# Side-chain substitutions in a minibinder against a DMP19 family protein

The binding site on this DMP19 family protein from Actinomycetes mixes acidic and basic side chains, aromatic rings and exposed backbone. A binder has to cover the nonpolar surfaces while compensating the polar groups for the water it displaces. The starting design is an 84-residue minibinder. None of these binders has been made or tested; all structures and outcomes are predictions.

Target: MDIWQLYGAYASPESRRPLSDEQRQLLAVCDLRQEVNSGGFDSYLRFWGADTASDALAIVGGALGEPWRQVLVEALGIFGTANPSTADERADVLNGAAEADDVLGLLDDRFFELENSHDADVALGQLAETLSPWPGSHTASPKRRFWGRKSD

Starting binder: MPPRLDKEDLEIAKEKVRKNLEKRFPGVKIREVAENELLVEYEGEEVLVRFWSEDSDIDEEDFPPGSHILLEGPPELIKRLFFK

In silico complex, binder last:
């Protein structure tokens, strides 16, 4: 199963409403991967990707391995016990954390090493097949542009 | 739909993408071609990175939900730079 094509069908919170817990958790790992691969953990934590961080944390170790789970745990550790629930709250914490850029930069390096040493697309695509059926995914138009996938 | 990036968030988002790509891909060339667009040139090919900003002319129906970035370019280069 092509995980990024599947992700495009369920990228919004509303589109995920009919999904199972495990299906939502798998898509949250895609939220994590798209943000970290583009702008690093700072972008993941600062913008909308980390809205699903608890879902990603629930499945990423089982789906991709404990080293993946640990890097996410450490990145979320920037927030300590504050547990900010919105992008604006997360951005406020990051803007006030003098060491955030250095800490997150090292975690980015660990994340990119994991991406280079694992085929996460294949692993998540196989997991997504085991979680079939995916309600309504066949109705997504292939003509529409998706995050990270344009092949006009 | 996520809210459009204001000007301060747009500058942060652009800077993070630039730093991430420059760290990971020696030889990458990145030019700002519009306030909300970076042109990324790597190994003779180009990807346009378009940000979901307040002043962008990107249609809501074309923008991937849950993201602040739309990528346009060769699929293999997009995959190499942004997915593996």
């Amino acid at each position: 199963m092509d995980i990024w094509q599947l992700y495009g069908a369920y990228a919004s919170p509303e589109s995920r409403r009919p999904l199972s817990d495990e299906q939502r958790q798998l898509l949250a790992v895609c939220d994590l991967r798209q943000e970290v691969n583009s702008g690093g953990f700072d972008s993941y934590l600062r913008f909308w990707g980390a809205d699903t961080a608890s879902d990603a944390l629930a499945i990423v170790g089982g789906a991709l391995g404990e080293p993946w789970r640990q890097v996410l745990v450490e990145a979320l550790g920037i927030f300590g016990t504050a547990n900010p629930s919105t992008a604006d709250e997360r951005a406020d914490v990051l803007n006030g954390a003098a060491e955030a850029d250095d800490v997150l930069g090292l975690l980015d390096d660990r994340f990119f090493e994991l991406e280079n040493s694992h085929d996460a697309d294949v692993a998540l695509g196989q997991l997504a097949e085991t979680l079939s059926p995916w309600p309504g995914s066949h109705t997504a138009s292939p003509k529409r542009r998706f995050w990270g996938r344009k092949s006009d | 739909m996520p809210p459009r990036l204001d000007k301060e968030d747009l500058e942060i988002a652009k800077e993070k993408v630039r730093k991430n790509l420059e760290k990971r891909f020696p030889g990458v060339k990145i030019r700002e071609v519009a306030e909300n667009e970076l042109l990324v040139e790597y190994e003779g090919e180009e990807v346009l990175v378009r940000f979901w900003s307040e002043d962008s002319d990107i249609d809501e129906e074309d923008f991937p939900p849950g993201s602040h970035i739309l990528l346009e370019g060769p699929p293999e280069l997009i995959k190499r730079l942004f997915f593996k």

Each variant is built from the working design, the best one so far, and compared with it. Substitutions always refer to the binder.

## P3R+K84R

In our computational screen, P3R+K84R is predicted to strengthen binding. In the binder's N-terminal loop, R3 keeps proline's contact with target W48 and adds a salt bridge to target D88. At the other end, R84 gives up lysine's bonds to target H118 and D119. The new charge pair may outweigh that loss, though neither substitution is isolated. Both are carried forward.

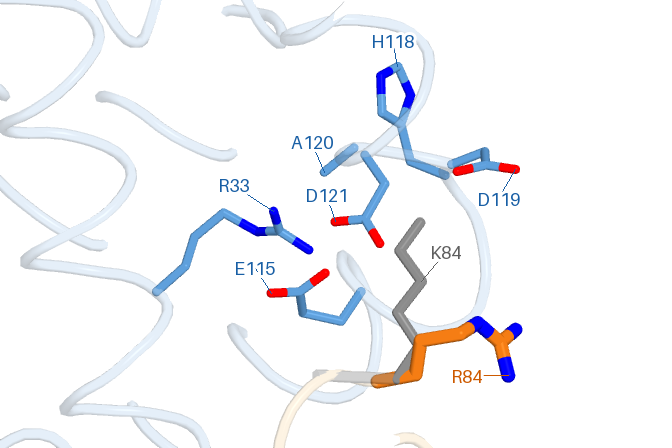
K84R near target E115, H118 and D119, with the old side chain gray, the new one orange and target residues blue. Here and below, any dashes link polar atoms that lie close in one sampled model; the text counts only contacts that most of the models share.

## K23D

Modelled against the target, K23D shows a loss in affinity. K23, in the binder's first helix, forms a salt bridge with target D109 and a hydrogen bond to the backbone of target G105. Aspartate keeps neither, probably because it is short and shares the charge of this acidic patch. K23 stays.

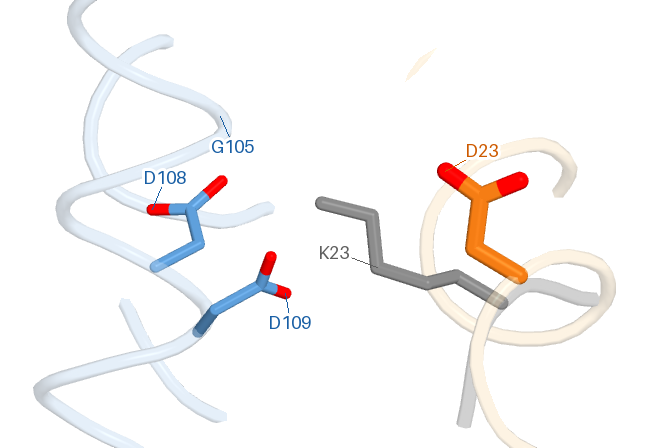
K23D with target G105, D108 and D109.

## R3D+S67Y

Built from the working design, R3D+S67Y is predicted to be the weaker binder. D3 loses arginine's contacts with target W48 and D88. At loop position 67, tyrosine trades serine's hydrogen bond to target Q34 for packing against target Y7, A11 and W147. The added surface apparently fails to cover these losses, and the pair is dropped.

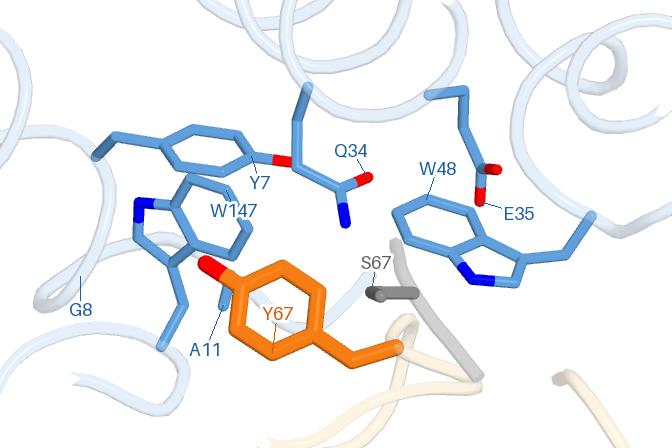
S67Y with target Y7, A11, Q34 and W147.

## I12N+N20S

I12N+N20S makes the design bind far worse in the prediction. In the binder's first helix, I12 rests against target R46, while N20 hydrogen-bonds to the backbone of target N37 and S38. The variant cannot be placed reliably on the target, so its contacts are unknown. Lost nonpolar surface and serine's shorter reach are both plausible causes. Neither substitution is kept.

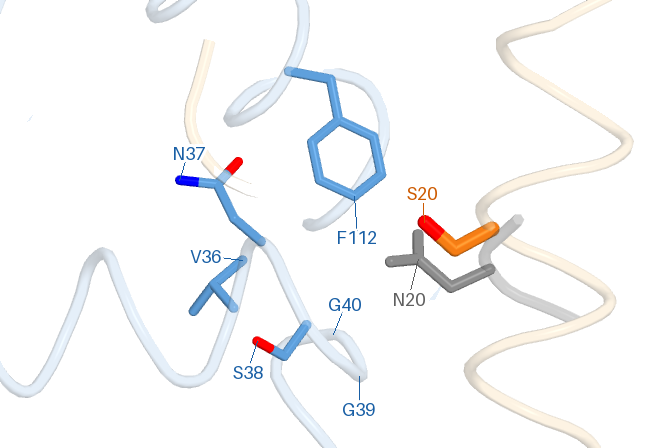
N20S with target N37, S38 and F112.

## V17A+D62E

Given V17A+D62E, binding is expected to diminish. Helix position 17 only grazes target S38 and G39 with either side chain, and loop position 62 has no stable contact before or after. The contacts do not explain the loss, and the variant is set aside.

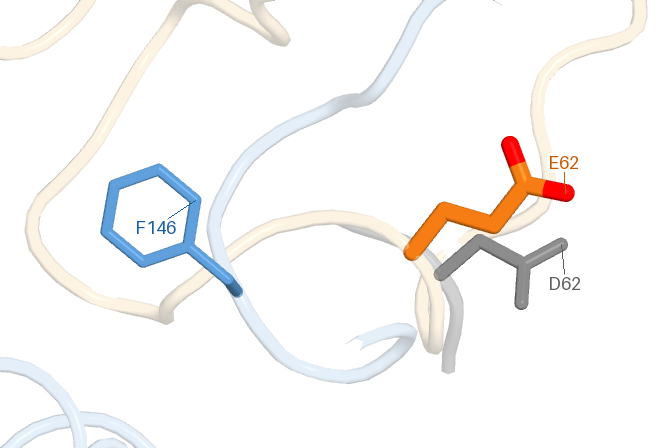
D62E with target F146.

## H68N

The screen predicts that H68N greatly weakens binding. The binder's loop histidine hydrogen-bonds to target E35 and lies against target F47. Asparagine loses both and touches target W48 instead, while binder R84 gains a salt bridge to target D119. The imidazole ring probably suits this spot by serving an acid and an aromatic neighbor at once. H68 stays.

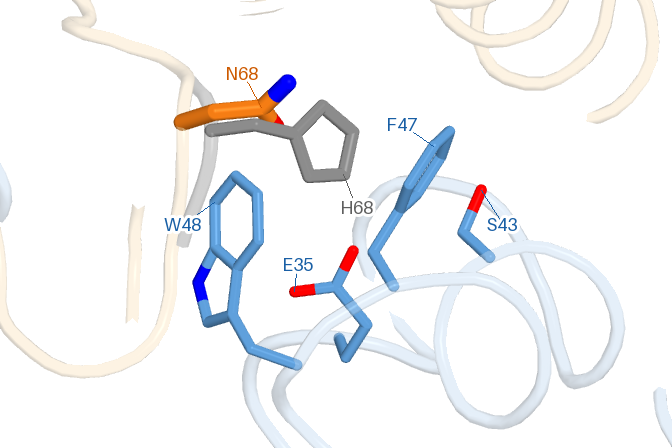
H68N with target E35, F47 and W48.

## L5Q+K16L

L5Q+K16L shows a computed loss in affinity. The binder's loop residue L5 covers target F47, whereas glutamine merely brushes target W48. In the first helix, L16 still sits against target G39 and D42 but cannot form lysine's salt bridges to target D42 and D101. Either change could be responsible, and both are discarded.

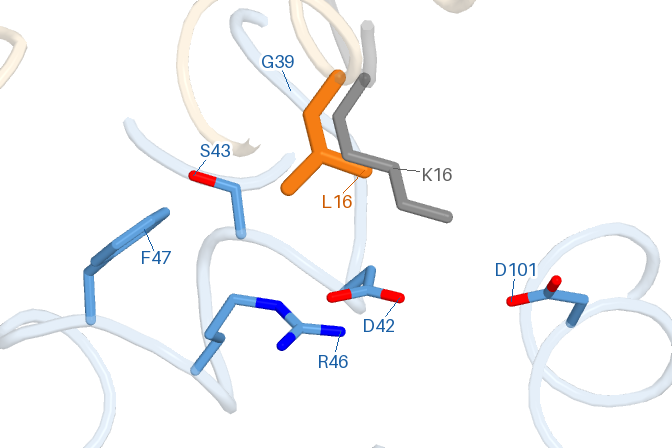
K16L with target G39, D42, S43 and D101.

## R3M+R24K

R3M+R24K is predicted to be a much weaker binder than the working design. Methionine removes the salt bridge to target D88. In the first helix, K24 still meets target F112 but lacks arginine's hydrogen bond to the backbone of target N37, and binder N20 loses its bond to target S38. Charge alone may be insufficient at position 24, although the two effects cannot be separated. Both arginines stay.

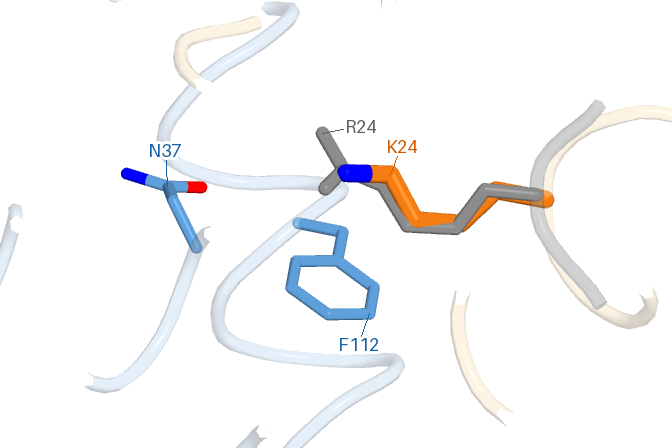
R24K with target N37 and F112.

## P65Y+R84Q

P65Y+R84Q makes the modelled design bind better. In the binder's loop, Y65 reaches target P13, R16 and T52 and adds a backbone-to-backbone hydrogen bond with target A11. Tyrosine offers a broad ring and the backbone NH that proline lacks. Position 84 makes only glancing contact either way, so Y65 is the likelier contributor, but it is not tested alone. Both enter the working design.

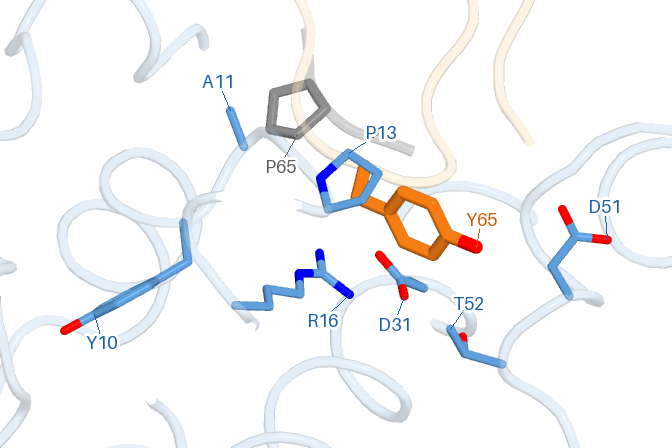
P65Y with target A11, P13, R16 and T52.

## D62S+G73N

With D62S+G73N, expected binding is essentially unaltered. Neither new loop residue holds a target contact. The binder shifts, gaining a backbone hydrogen bond from its M1 to target W48 while losing the salt bridge from its K16 to target D101. Such changes may offset each other. The pair is not kept.

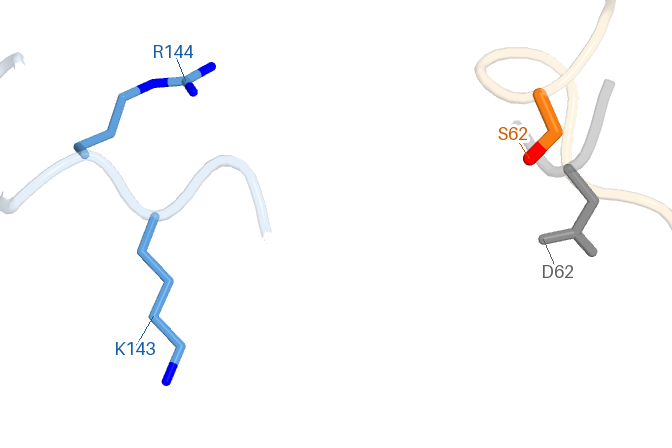
D62S with target K143 and R144.

## A13Q

In the screen, A13Q is predicted to weaken binding sharply. The binder's helical A13 sits against target F47. Glutamine keeps that contact and adds a hydrogen bond to target S43, but binder K16 loses its salt bridge to target D42, and binder N20 its bond to target N37. The longer side chain probably disturbs how the helix seats. A13 stays.

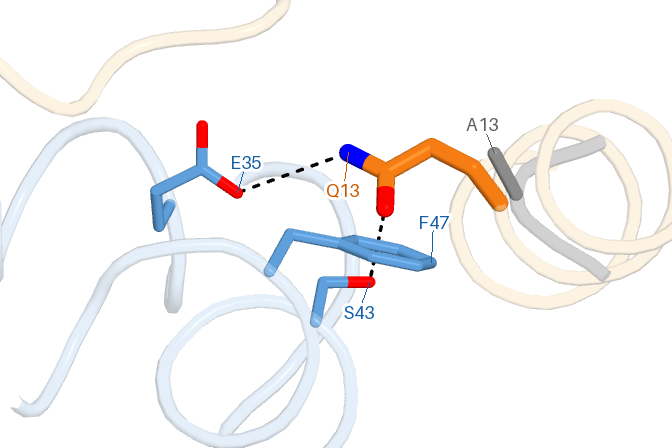
A13Q with target E35, S43 and F47.

## Q84K

Modelled against the target, Q84K shows no clear change in affinity. The terminal glutamine skims target E115 and N116, and lysine skims target E115 and D119 without forming a salt bridge. Simply placing a positive charge near these acids seems to add little, and Q84 remains.

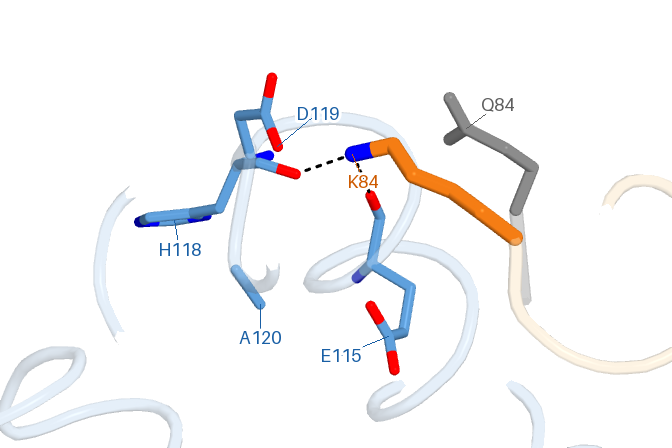
Q84K with target E115 and D119.

## F83R

Built from the working design, F83R is predicted to be the stronger binder. In the binder's tail, phenylalanine lies against target W4, Q34, F146 and W147. Arginine instead contacts target N37 and E115, hydrogen-bonds to target N116 and bonds through its backbone to target W4. A long, positive hydrogen-bond donor plausibly suits this polar, acidic patch. F83R is carried forward.

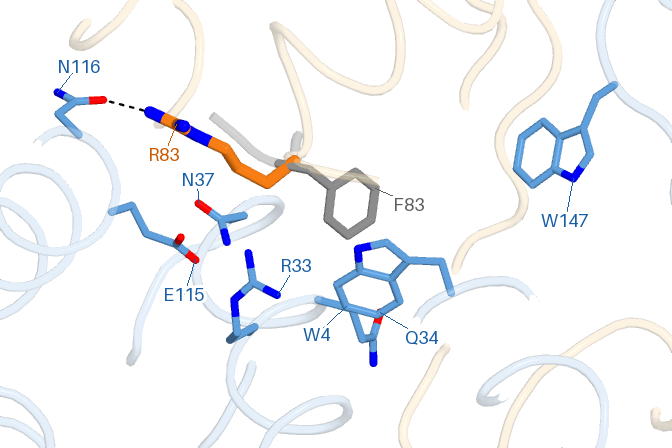
F83R with target W4, N37, E115, N116 and W147.

## G66F

G66F makes the design bind about the same in the prediction. This loop position keeps its backbone hydrogen bond to target Q34, and the ring adds contacts with target A11, P13, R16, D31, W48 and T52. Binder M1 loses its bond to target D51. The cost of covering charged groups may cancel the extra packing. G66 stays.

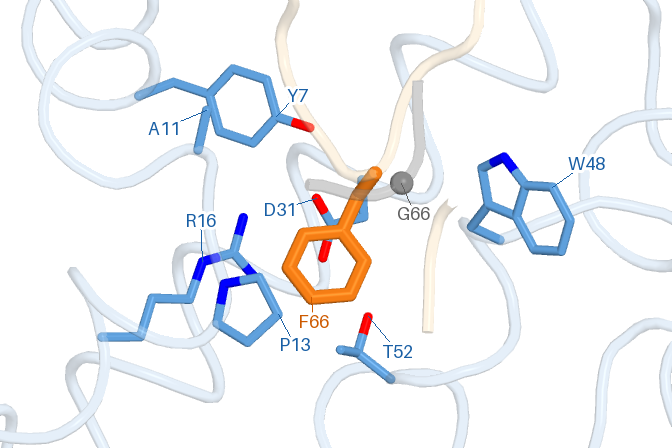
G66F with target A11, P13, R16, D31, W48 and T52.

## E46W+Y65Q

Given E46W+Y65Q, binding is expected to be largely unaltered. On a binder strand, E46 grazes target K150, and tryptophan finds no lasting partner. Q65 retains the backbone bonds to target Y7 and A11 and hydrogen-bonds to target R16 in place of D51. This suggests that the backbone matters more than the ring at position 65. The variant is not adopted.

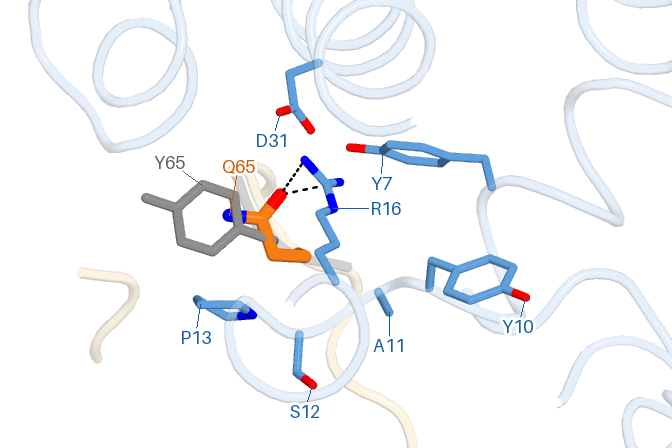
Y65Q with target Y7, A11, P13 and R16.

## K16W+L71I

The screen predicts that K16W+L71I weakens binding severely. W16 touches only target G39, losing lysine's packing against target D42 and salt bridge to target D101. On a binder strand, I71 gains only faint contacts with target R144, G148 and R149. The binder shifts, and its K23 and G66 lose hydrogen bonds. A bulky neutral ring at an acidic site is a plausible cause, though not an isolated one. Both substitutions are dropped.

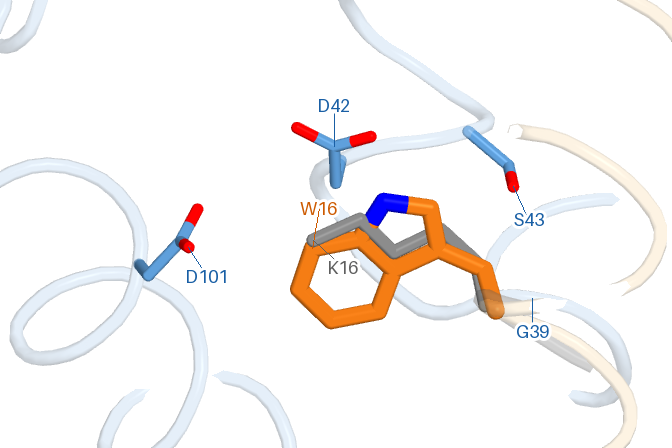
K16W with target G39, D42 and D101.

## E72R

E72R shows little change in computed affinity. This strand residue moves from target F146 to target W147, with no salt bridge in either form, so its charge appears unimportant. E72 stays.

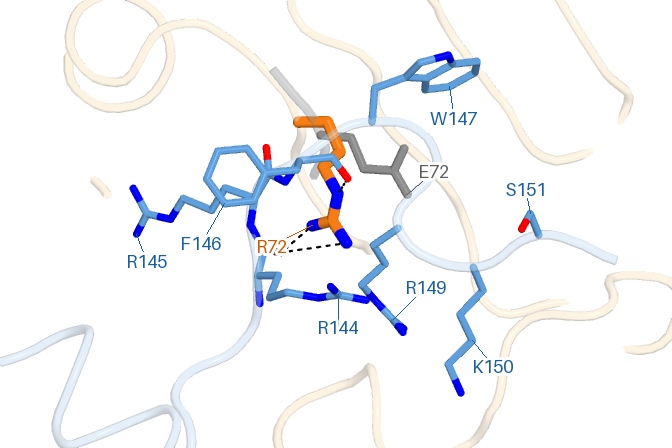
E72R with target F146 and W147.

## P74F

P74F is predicted to be a weaker binder than the working design. The loop proline has no stable target contact, and phenylalanine scarcely reaches target Q34. The binder shifts, gaining some contacts but losing the backbone bonds from its Y65 and G66 to target A11 and Q34, respectively. Proline may help indirectly by shaping the loop, and it is retained.

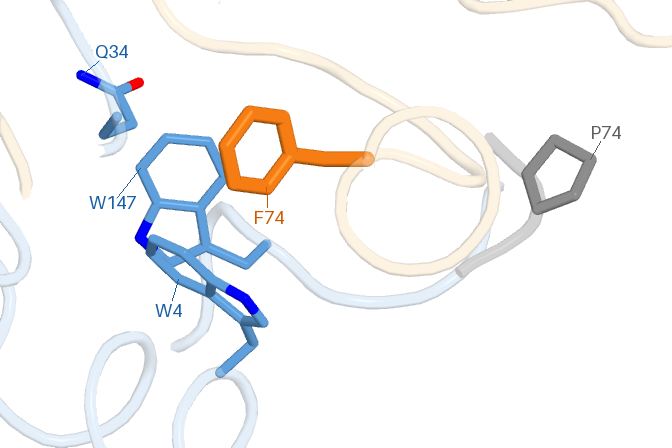
P74F, with the old binder laid onto the new pose, near target W4, Q34 and W147.

## The resulting design and what the target favors

The best design is P3R+P65Y+F83R+K84Q, which is predicted to bind far better than the starting design.

Final binder: MPRRLDKEDLEIAKEKVRKNLEKRFPGVKIREVAENELLVEYEGEEVLVRFWSEDSDIDEEDFPYGSHILLEGPPELIKRLFRQ

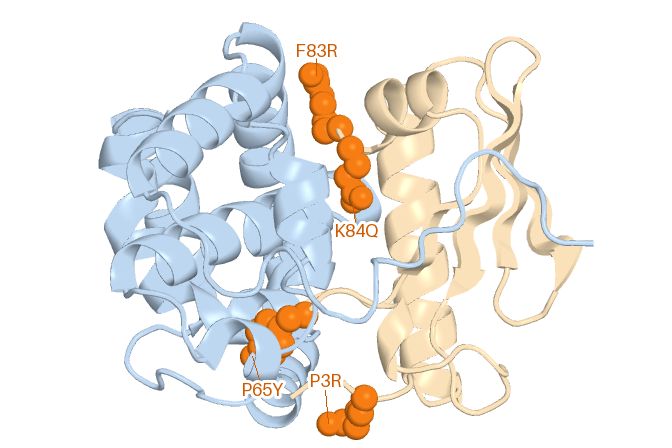
The final complex, with the target pale blue, the binder pale orange and side chains that differ from the start as orange spheres.

The predictions favor a first helix with lysines at 16 and 23, facing target D101 and D109, and a small alanine at 13 against target F47. They also favor keeping N20 and R24 as donors to the target backbone, and nonpolar L5 and I12. Of these, only positions 13 and 23 are tested alone.

In the binder's loops, the preferred set is histidine at 68 between target E35 and F47, arginine at 83 beside target E115 and N116, and probably arginine at 3 for target W48 and D88. Position 65 appears to need a backbone able to bond to target A11, which both tyrosine and glutamine supply.

The predictions argue against acids facing the target's acidic patches, extra bulk where the helix sits close, shortened hydrogen-bond donors and a phenylalanine in place of binder P74. Added contact surface alone does not reliably improve predicted binding.